Nanobody design against a fibulin C-terminal Ig-like domain-containing protein

Target sequence: MDSRPCRHMPKTISFHYLPLPSNLKTPITLFRMATASAPGRPGPNSLRFGIVGGNSRGHFVMQRSDRQTGELILVQTLEGPQTLEVDVDMSEYLDRSFQANHVSKVTIFVSPYDF

Starting nanobody sequence: QVQLVESGGGLVQAGGSLRLSCAVSGRTSSIFFVGWFRQAPGKEREFVATILWSRGVALYADSVKGRFTISRDTAKNMVFLQMNSLKIEDTALYYCAVLESKNMGDYKDEEDYGYWGQGTQVTVSS

Modelled complex:
């Protein structure tokens, strides 16, 4: 994350494209998002991860794998060809006060082929 | 709107097995996950296992993987937790809970589980 634009615009967005084969066995981790900050940041900070769009069919869940990393997990099989969009949020809090967030907008292309 | 009733708790020796049941009633059409949490005396409630209502995909806490199995019967509106190789540290009040929102945080965190049962006690003796 560029430090200057993030300092003036607390909300940032990135775009990701993820090709998948059909019929991946679930559950499986598809995408990891993590802060670039070192784990030793001073003070009691917390990150929260969540799905904020694109999950109406319930294909995905989020989990935190550690204090700095969230994982998007596929929990229902997908068969291609199809394209899905899911929006994943990472929000930073300091003493329970919202500081900034980043949204990853993930476009998933599901191939009609198993590989 | 959703009611949960747990059963099947009891006293068991270490190394033994128990099967917990959760009867789900009321408005069940919106259920995303049904999960189990547990709380030992003086400790925070912690995640045990959860199951995707529609497809039966199970997710587990690391501390119970390989020993516990969650399953569900959508025709009977039941969720089960088969607990094998029980340890003294598994002693707790076990709660069934329902998660409805698909736009949600971590599935292991209790915050998004909106409906809870009263709990069933599991006690593991040496």
């Amino acid at each position: 994350m560029d430090s200057r634009p993030c300092r003036h615009m607390p909300k940032t967005i990135s775009f990701h494209y993820l090709p998948l084969p059909s019929n991946l066995k679930t559950p499986i981790t598809l995408f990891r998002m993590a802060t670039a900050s070192a784990p030793g940041r001073p003070g009691p900070n917390s990150l929260r991860f969540g799905i904020v769009g694109g999950n109406s069919r319930g294909h995905f869940v989020m989990q935190r794998s550690d204090r700095q990393t969230g994982e998007l997990i596929l929990v229902q099989t997908l068969e291609g060809p199809q394209t899905l969009e899911v929006d994943v949020d990472m929000s930073e809090y300091l003493d329970r006060s919202f500081q900034a967030n980043h949204v990853s907008k993930v476009t998933i292309f599901v191939s009609p082929y198993d590989f | 709107q959703v009611q949960l009733v747990e059963s099947g708790g009891g006293l068991v020796q270490a190394g033994g097995s128990l099967r917990l049941s959760c009867a789900v009633s009321g408005r069940t059409s919106s259920i995303f996950f049904v999960g189990w949490f547990r709380q030992a005396p003086g400790k925070e409630r912690e995640f045990v296992a959860t199951i995707l209502w529609s497809r039966g995909v199970a997710l587990y806490a690391d501390s119970v993987k390989g020993r516990f199995t969650i399953s569900r019967d959508t025709a009977k509106n039941m969720v089960f937790l088969q607990m094998n190789s029980l340890k003294i540290e598994d002693t707790a009040l076990y709660y069934c809970a329902v998660l409805e929102s698909k736009n949600m945080g971590d599935y292991k965190d209790e915050e998004d589980y909106g409906y809870w049962g009263q709990g069933t006690q599991v006690t593991v003796s040496s």

The site spans target strands that include Phe49, Ile51 and Val61 to Arg64, and loops carrying Pro27, Asn55, Gly58, Val75 and Gln76. All three binding loops of the nanobody, CDR1, CDR2 and CDR3, reach it. Numbering runs sequentially along each chain, without an antibody numbering scheme.

Every structure and every effect on binding here is computed, not measured. Each variant carries substitutions in the binder and is compared with the template, the best design up to that point.

1. What happens with threonine in place of Val57 in CDR2 and proline in place of Lys102 in CDR3? The variant ranks higher and becomes the template. Val57 lay against target Pro27, whereas threonine meets target Val75 and, being polar, can hydrogen-bond to target Gln76. Proline touches less of the target loop from Asn55 to Gly58 but keeps the backbone hydrogen bond to Asn55. The new bond or a stiffer CDR3 may help, though the two cannot be separated.

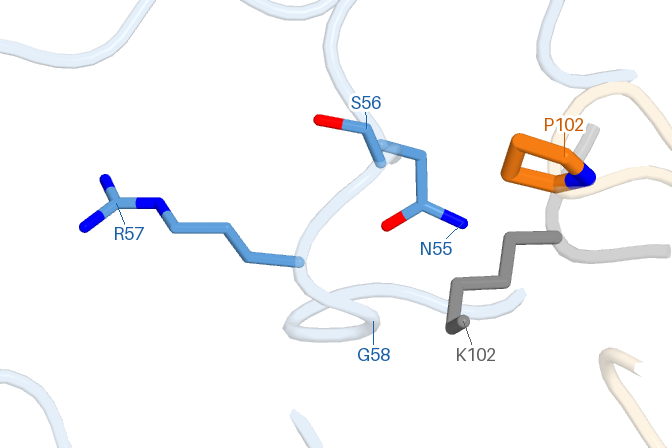
Proline (orange) in place of Lys102 (gray), with target Asn55, Ser56, Arg57 and Gly58 in blue. In every panel, a dashed line is a polar contact in that particular model; a bond that most other predictions lack is treated as absent in the text.

2. How does CDR3 fare with arginine in place of Gly105, phenylalanine in place of Tyr107 and glutamate in place of Asp112? The modelled interaction gets stronger, and all three are carried forward. Glycine only grazed the target, while arginine lies along target Phe49 and Arg48, despite the like charge. Phe107 loses tyrosine's hydrogen bond to target Gln63, keeps the backbone pairing with target Met62 and reaches hydrophobic target Ile73. Residue 112 makes no lasting contact in either form. Added packing may explain the gain, but the pose also shifts, and no single substitution can be credited.

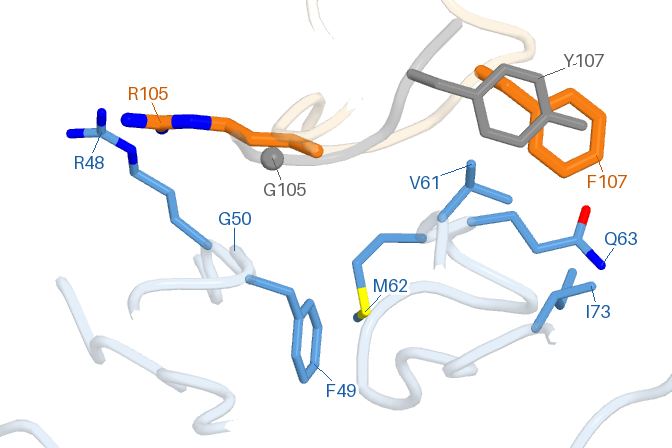
Phenylalanine in place of Tyr107 and arginine in place of Gly105, with target Arg48, Phe49, Met62, Gln63 and Ile73.

3. What does arginine in place of Lys108 do in CDR3? The variant is predicted to bind far more weakly. Both residues hydrogen-bond to the backbone of target Arg64, but arginine only rests against target Gln63, where lysine formed a hydrogen bond. Binder Asp106 also stops packing against Arg64. The charge is unchanged, so the broader tip of arginine may fit poorly, although these small changes hardly account for so large a drop.

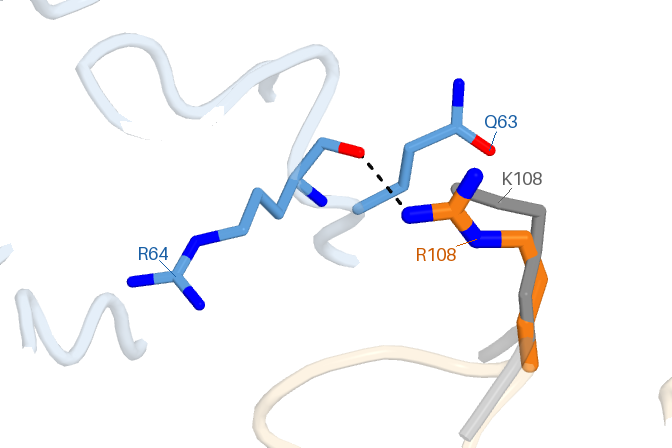
Arginine in place of Lys108, with target Gln63 and Arg64.

4. What follows from leucine in place of Phe33 in CDR1? This is a better predicted binder and the new template. Either side chain makes a hydrophobic contact with target Val61, and the differences appear in CDR3. Binder Met104 forms a backbone hydrogen bond with target Ile51, and binder Asn103 trades its bond to target Asn55 for packing against Ile51. The smaller leucine may let CDR3 settle against that strand.

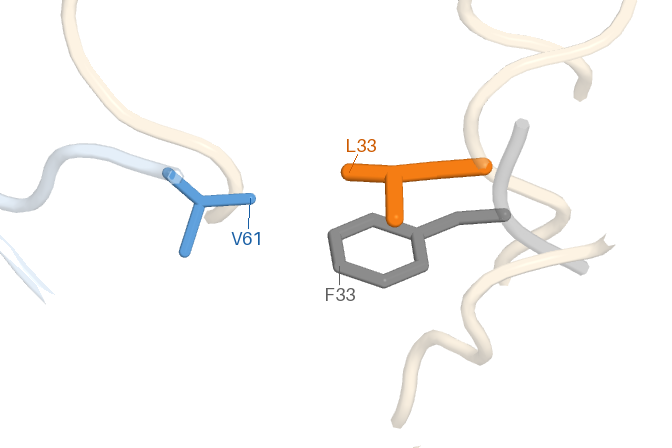
Leucine in place of Phe33, with target Val61.

5. What if CDR3 has glutamine in place of Pro102 and isoleucine in place of Arg105? The variant ranks lower. Glutamine retains the backbone bond to target Asn55 but not proline's packing there. Isoleucine removes the like charge beside target Arg48 and still meets Arg48 and Phe49, yet no longer covers target Gly50. Reduced packing at either position could be responsible.

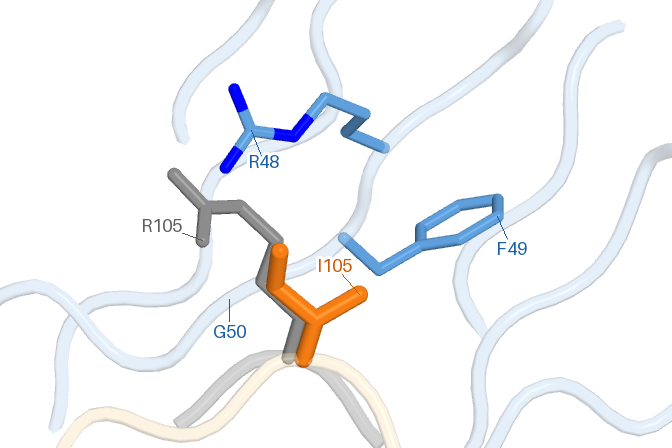
Isoleucine in place of Arg105, with target Arg48, Phe49 and Gly50.

6. How do isoleucine in place of Thr57 in CDR2 and phenylalanine in place of Arg105 in CDR3 compare? The modelled interaction gets weaker. In this template, Thr57 nestles among target Thr26, Pro27 and Val75 and hydrogen-bonds to the Val75 backbone. Isoleucine has no hydroxyl and touches only Pro27. Binder Leu33 and Phe107 also lose target Val61 and Ile73, respectively. Phenylalanine covers the same residues as Arg105, so position 57 is the likelier cause.

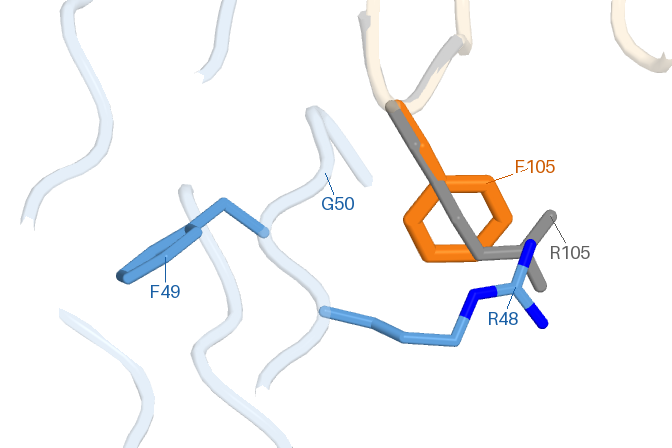
Phenylalanine in place of Arg105, with target Arg48, Phe49 and Gly50.

7. What comes of serine in place of Thr57 and histidine in place of Leu59 in CDR2, with glycine in place of Asn103 in CDR3? The variant ranks far lower. It has no reliable modelled pose, so its contacts cannot be read. In the template, Thr57 and Leu59 both lean on target Pro27, and Asn103 on target Ile51. Smaller or more polar side chains could undermine that packing, but the cause is unresolved.

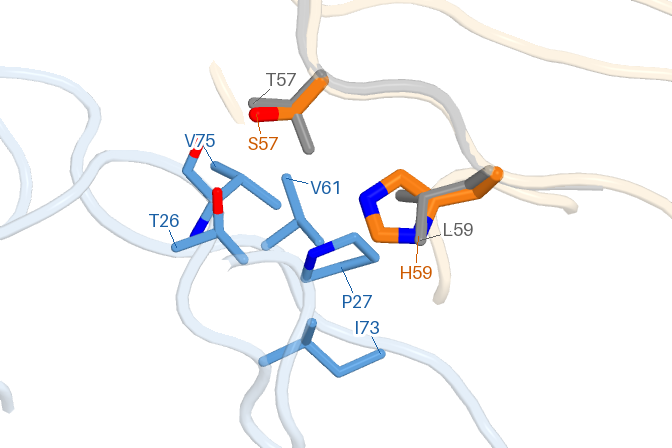
Serine in place of Thr57 and histidine in place of Leu59, overlaid on the template's pose, with target Thr26, Pro27, Val61, Ile73 and Val75.

8. What about tyrosine in place of Thr57 in CDR2, on its own? The substitution is computed to be strongly unfavorable. The ring lies against target Val75 and Gln76, giving up target Thr26, Pro27 and the bond to the Val75 backbone. Binder Leu33, Leu52 and Phe107 each lose a hydrophobic contact too. Tyrosine seems too long to put its hydroxyl where threonine's sits, and its bulk may displace the surrounding interface.

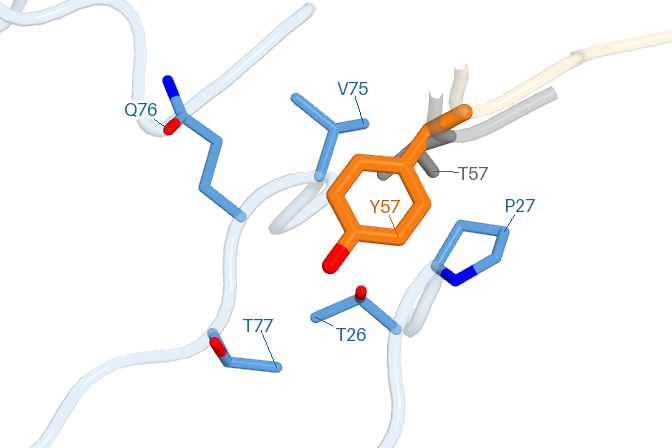
Tyrosine in place of Thr57, with target Thr26, Pro27, Val75 and Gln76.

9. What is the effect of lysine in place of Arg55 in CDR2 and tyrosine in place of Pro102 in CDR3? Predicted binding is about the same, and the template stays. Lysine rests on target Gln76 as arginine did. Tyrosine preserves the backbone bond to target Asn55 and spreads onto target Ser56 and Gly58. That bond needs no particular side chain, which may explain the tolerance, and the wider contact brings no net gain.

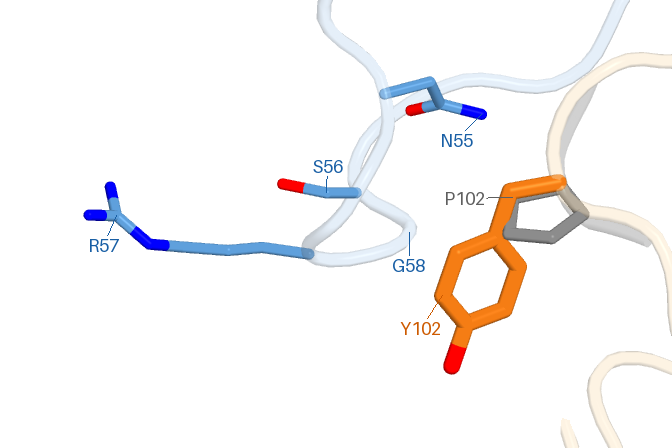
Tyrosine in place of Pro102, with target Asn55 through Gly58.

10. How does the design respond to phenylalanine in place of both Leu52 in CDR2 and Asp106 in CDR3? It is a much poorer predicted binder. No dependable pose emerges. Leu52 had fitted against target Val75 and Gln76, while Asp106 lay against target Gln63 and Arg64 and hydrogen-bonded to the Arg64 backbone. A ring could crowd the first spot or suit the polar second one badly, and either might be responsible.

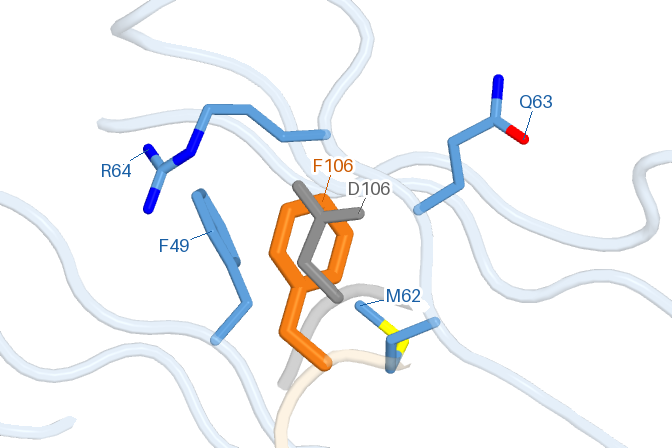
Phenylalanine in place of Asp106, with target Phe49, Met62, Gln63 and Arg64.

11. What results from tryptophan in place of both Leu33 in CDR1 and Met104 in CDR3? The variant ranks far below the template. Its placement on the target is too uncertain to show contacts. Both original side chains meet target Val61, and Met104 also touches target Met62 and pairs its backbone with target Ile51. There may be too little room for such large, rigid rings.

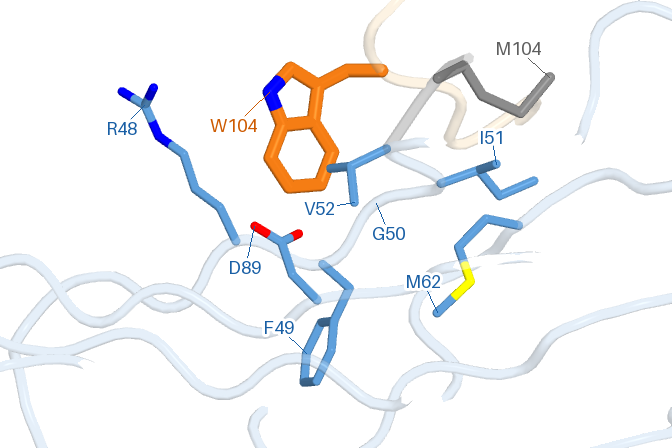
Tryptophan in place of Met104, overlaid on the template's pose, with target Phe49, Gly50, Ile51, Val52 and Met62.

12. What does asparagine in place of Arg105 do in CDR3? The ranking is essentially unchanged, and arginine stays. The shorter, neutral side chain keeps target Phe49 but leaves target Arg48 and Gly50, and binder Met104 loses target Met62. Relief from charge repulsion may offset the lost packing. Arginine therefore seems dispensable here, and the drops in variants 5 and 6 may owe more to the accompanying substitutions.

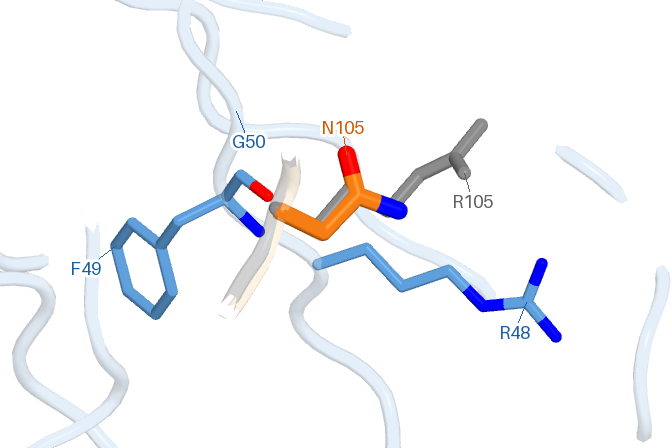
Asparagine in place of Arg105, with target Arg48, Phe49 and Gly50.

13. What happens with tyrosine in place of Arg55 in CDR2 and leucine in place of Lys108 in CDR3? The variant is predicted to bind more weakly. Tyrosine keeps the contact with target Gln76. Leucine still touches target Gln63 but lacks the amino group to bond with the backbone of target Arg64, and binder Leu33 slips off target Val61. The missing bond is a plausible cause, though neither substitution is tested alone.

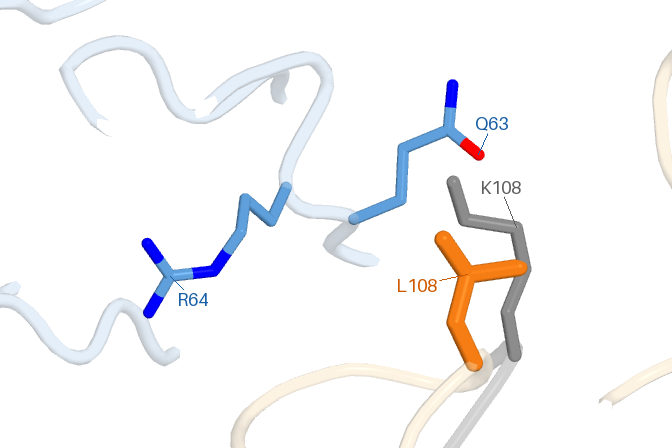
Leucine in place of Lys108, with target Gln63 and Arg64.

14. How does phenylalanine in place of Leu52 in CDR2 combine with threonine in place of Pro102 and isoleucine in place of Asp106 in CDR3? The modelled interaction gets much weaker. Phe52 only brushes target Gly58 and Val75, losing leucine's fit against Val75 and Gln76. Ile106 lies along target Met62 to Arg64 without aspartate's hydrogen bond, and binder Leu33, Asn103 and Met104 all lose packing. Threonine adds a bond to the backbone of target Asn55, and binder Arg105 gains a salt bridge to target Asp89, but these do not compensate. As in variant 10, the effects at positions 52 and 106 remain entangled.

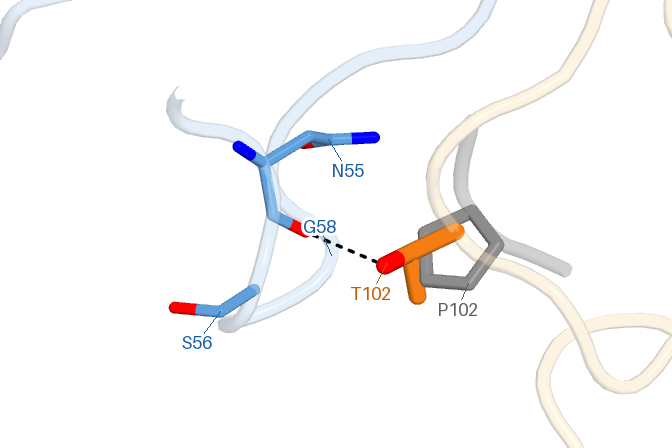
Threonine in place of Pro102, with target Asn55, Ser56 and Gly58.

15. What comes of leucine in place of Phe32 in CDR1? The variant ranks about level with the template, which is retained. Leucine keeps target Gly58 but falls short of target Val61. Binder Asn103 gains target Val52, while binder Phe107 loses target Ile73 and binder Lys108 loses target Gln63. The aromatic ring appears optional, perhaps because other binder residues still cover Val61.

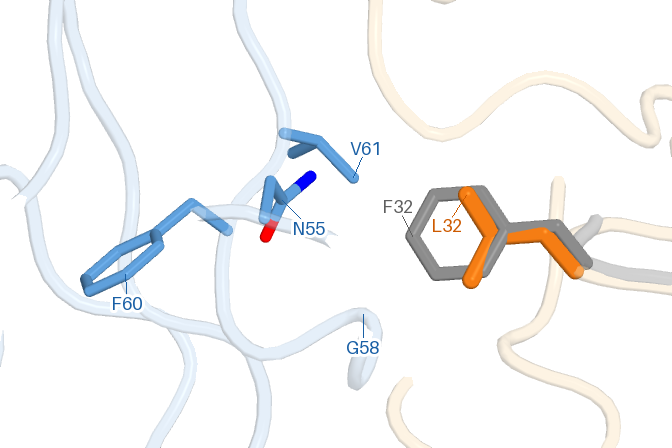
Leucine in place of Phe32, with target Asn55, Gly58, Phe60 and Val61.

The best design overall is variant 4, which ranks far above the start and has a confidently predicted interface. Its substitutions are Leu33, Thr57, Pro102, Arg105, Phe107 and Glu112.

Final nanobody sequence: QVQLVESGGGLVQAGGSLRLSCAVSGRTSSIFLVGWFRQAPGKEREFVATILWSRGTALYADSVKGRFTISRDTAKNMVFLQMNSLKIEDTALYYCAVLESPNMRDFKDEEEYGYWGQGTQVTVSS

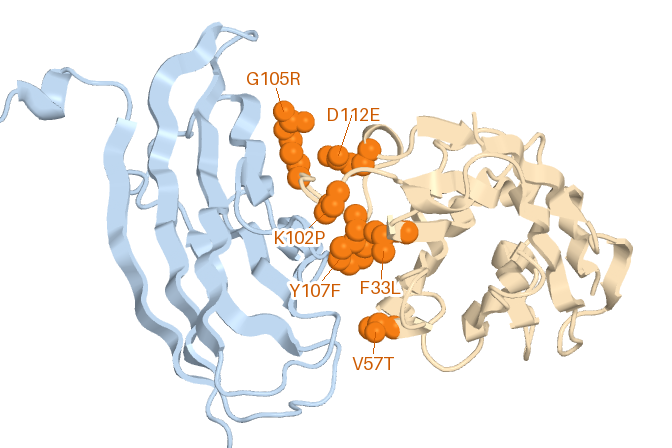
The final complex, with the target in pale blue, the binder in pale orange and the side chains that differ from the start as orange spheres.

The predictions favor a CDR3 whose backbone hydrogen-bonds to target Asn55, Ile51 and Met62 through binder positions 102, 104 and 107. Around target Val61 they favor hydrophobic side chains, with leucine preferred to phenylalanine at binder position 33, alongside Met104 and Phe107. In CDR2 they favor small, polar Thr57, bonded to the backbone of target Val75 and flanked by Leu52 and Leu59. Beside target Gln63 and Arg64, they favor keeping binder Asp106 and Lys108 for their hydrogen bonds.

Binder positions 32, 55, 102 and 105 appear to allow some variety. The clearest substitutions to avoid are tyrosine at 57 and arginine at 108. On evidence from combined substitutions only, the predictions also disfavor large rings at 33, 52 and 104, hydrophobic side chains at 106 and 108, and trimming 57 and 103 while making 59 polar.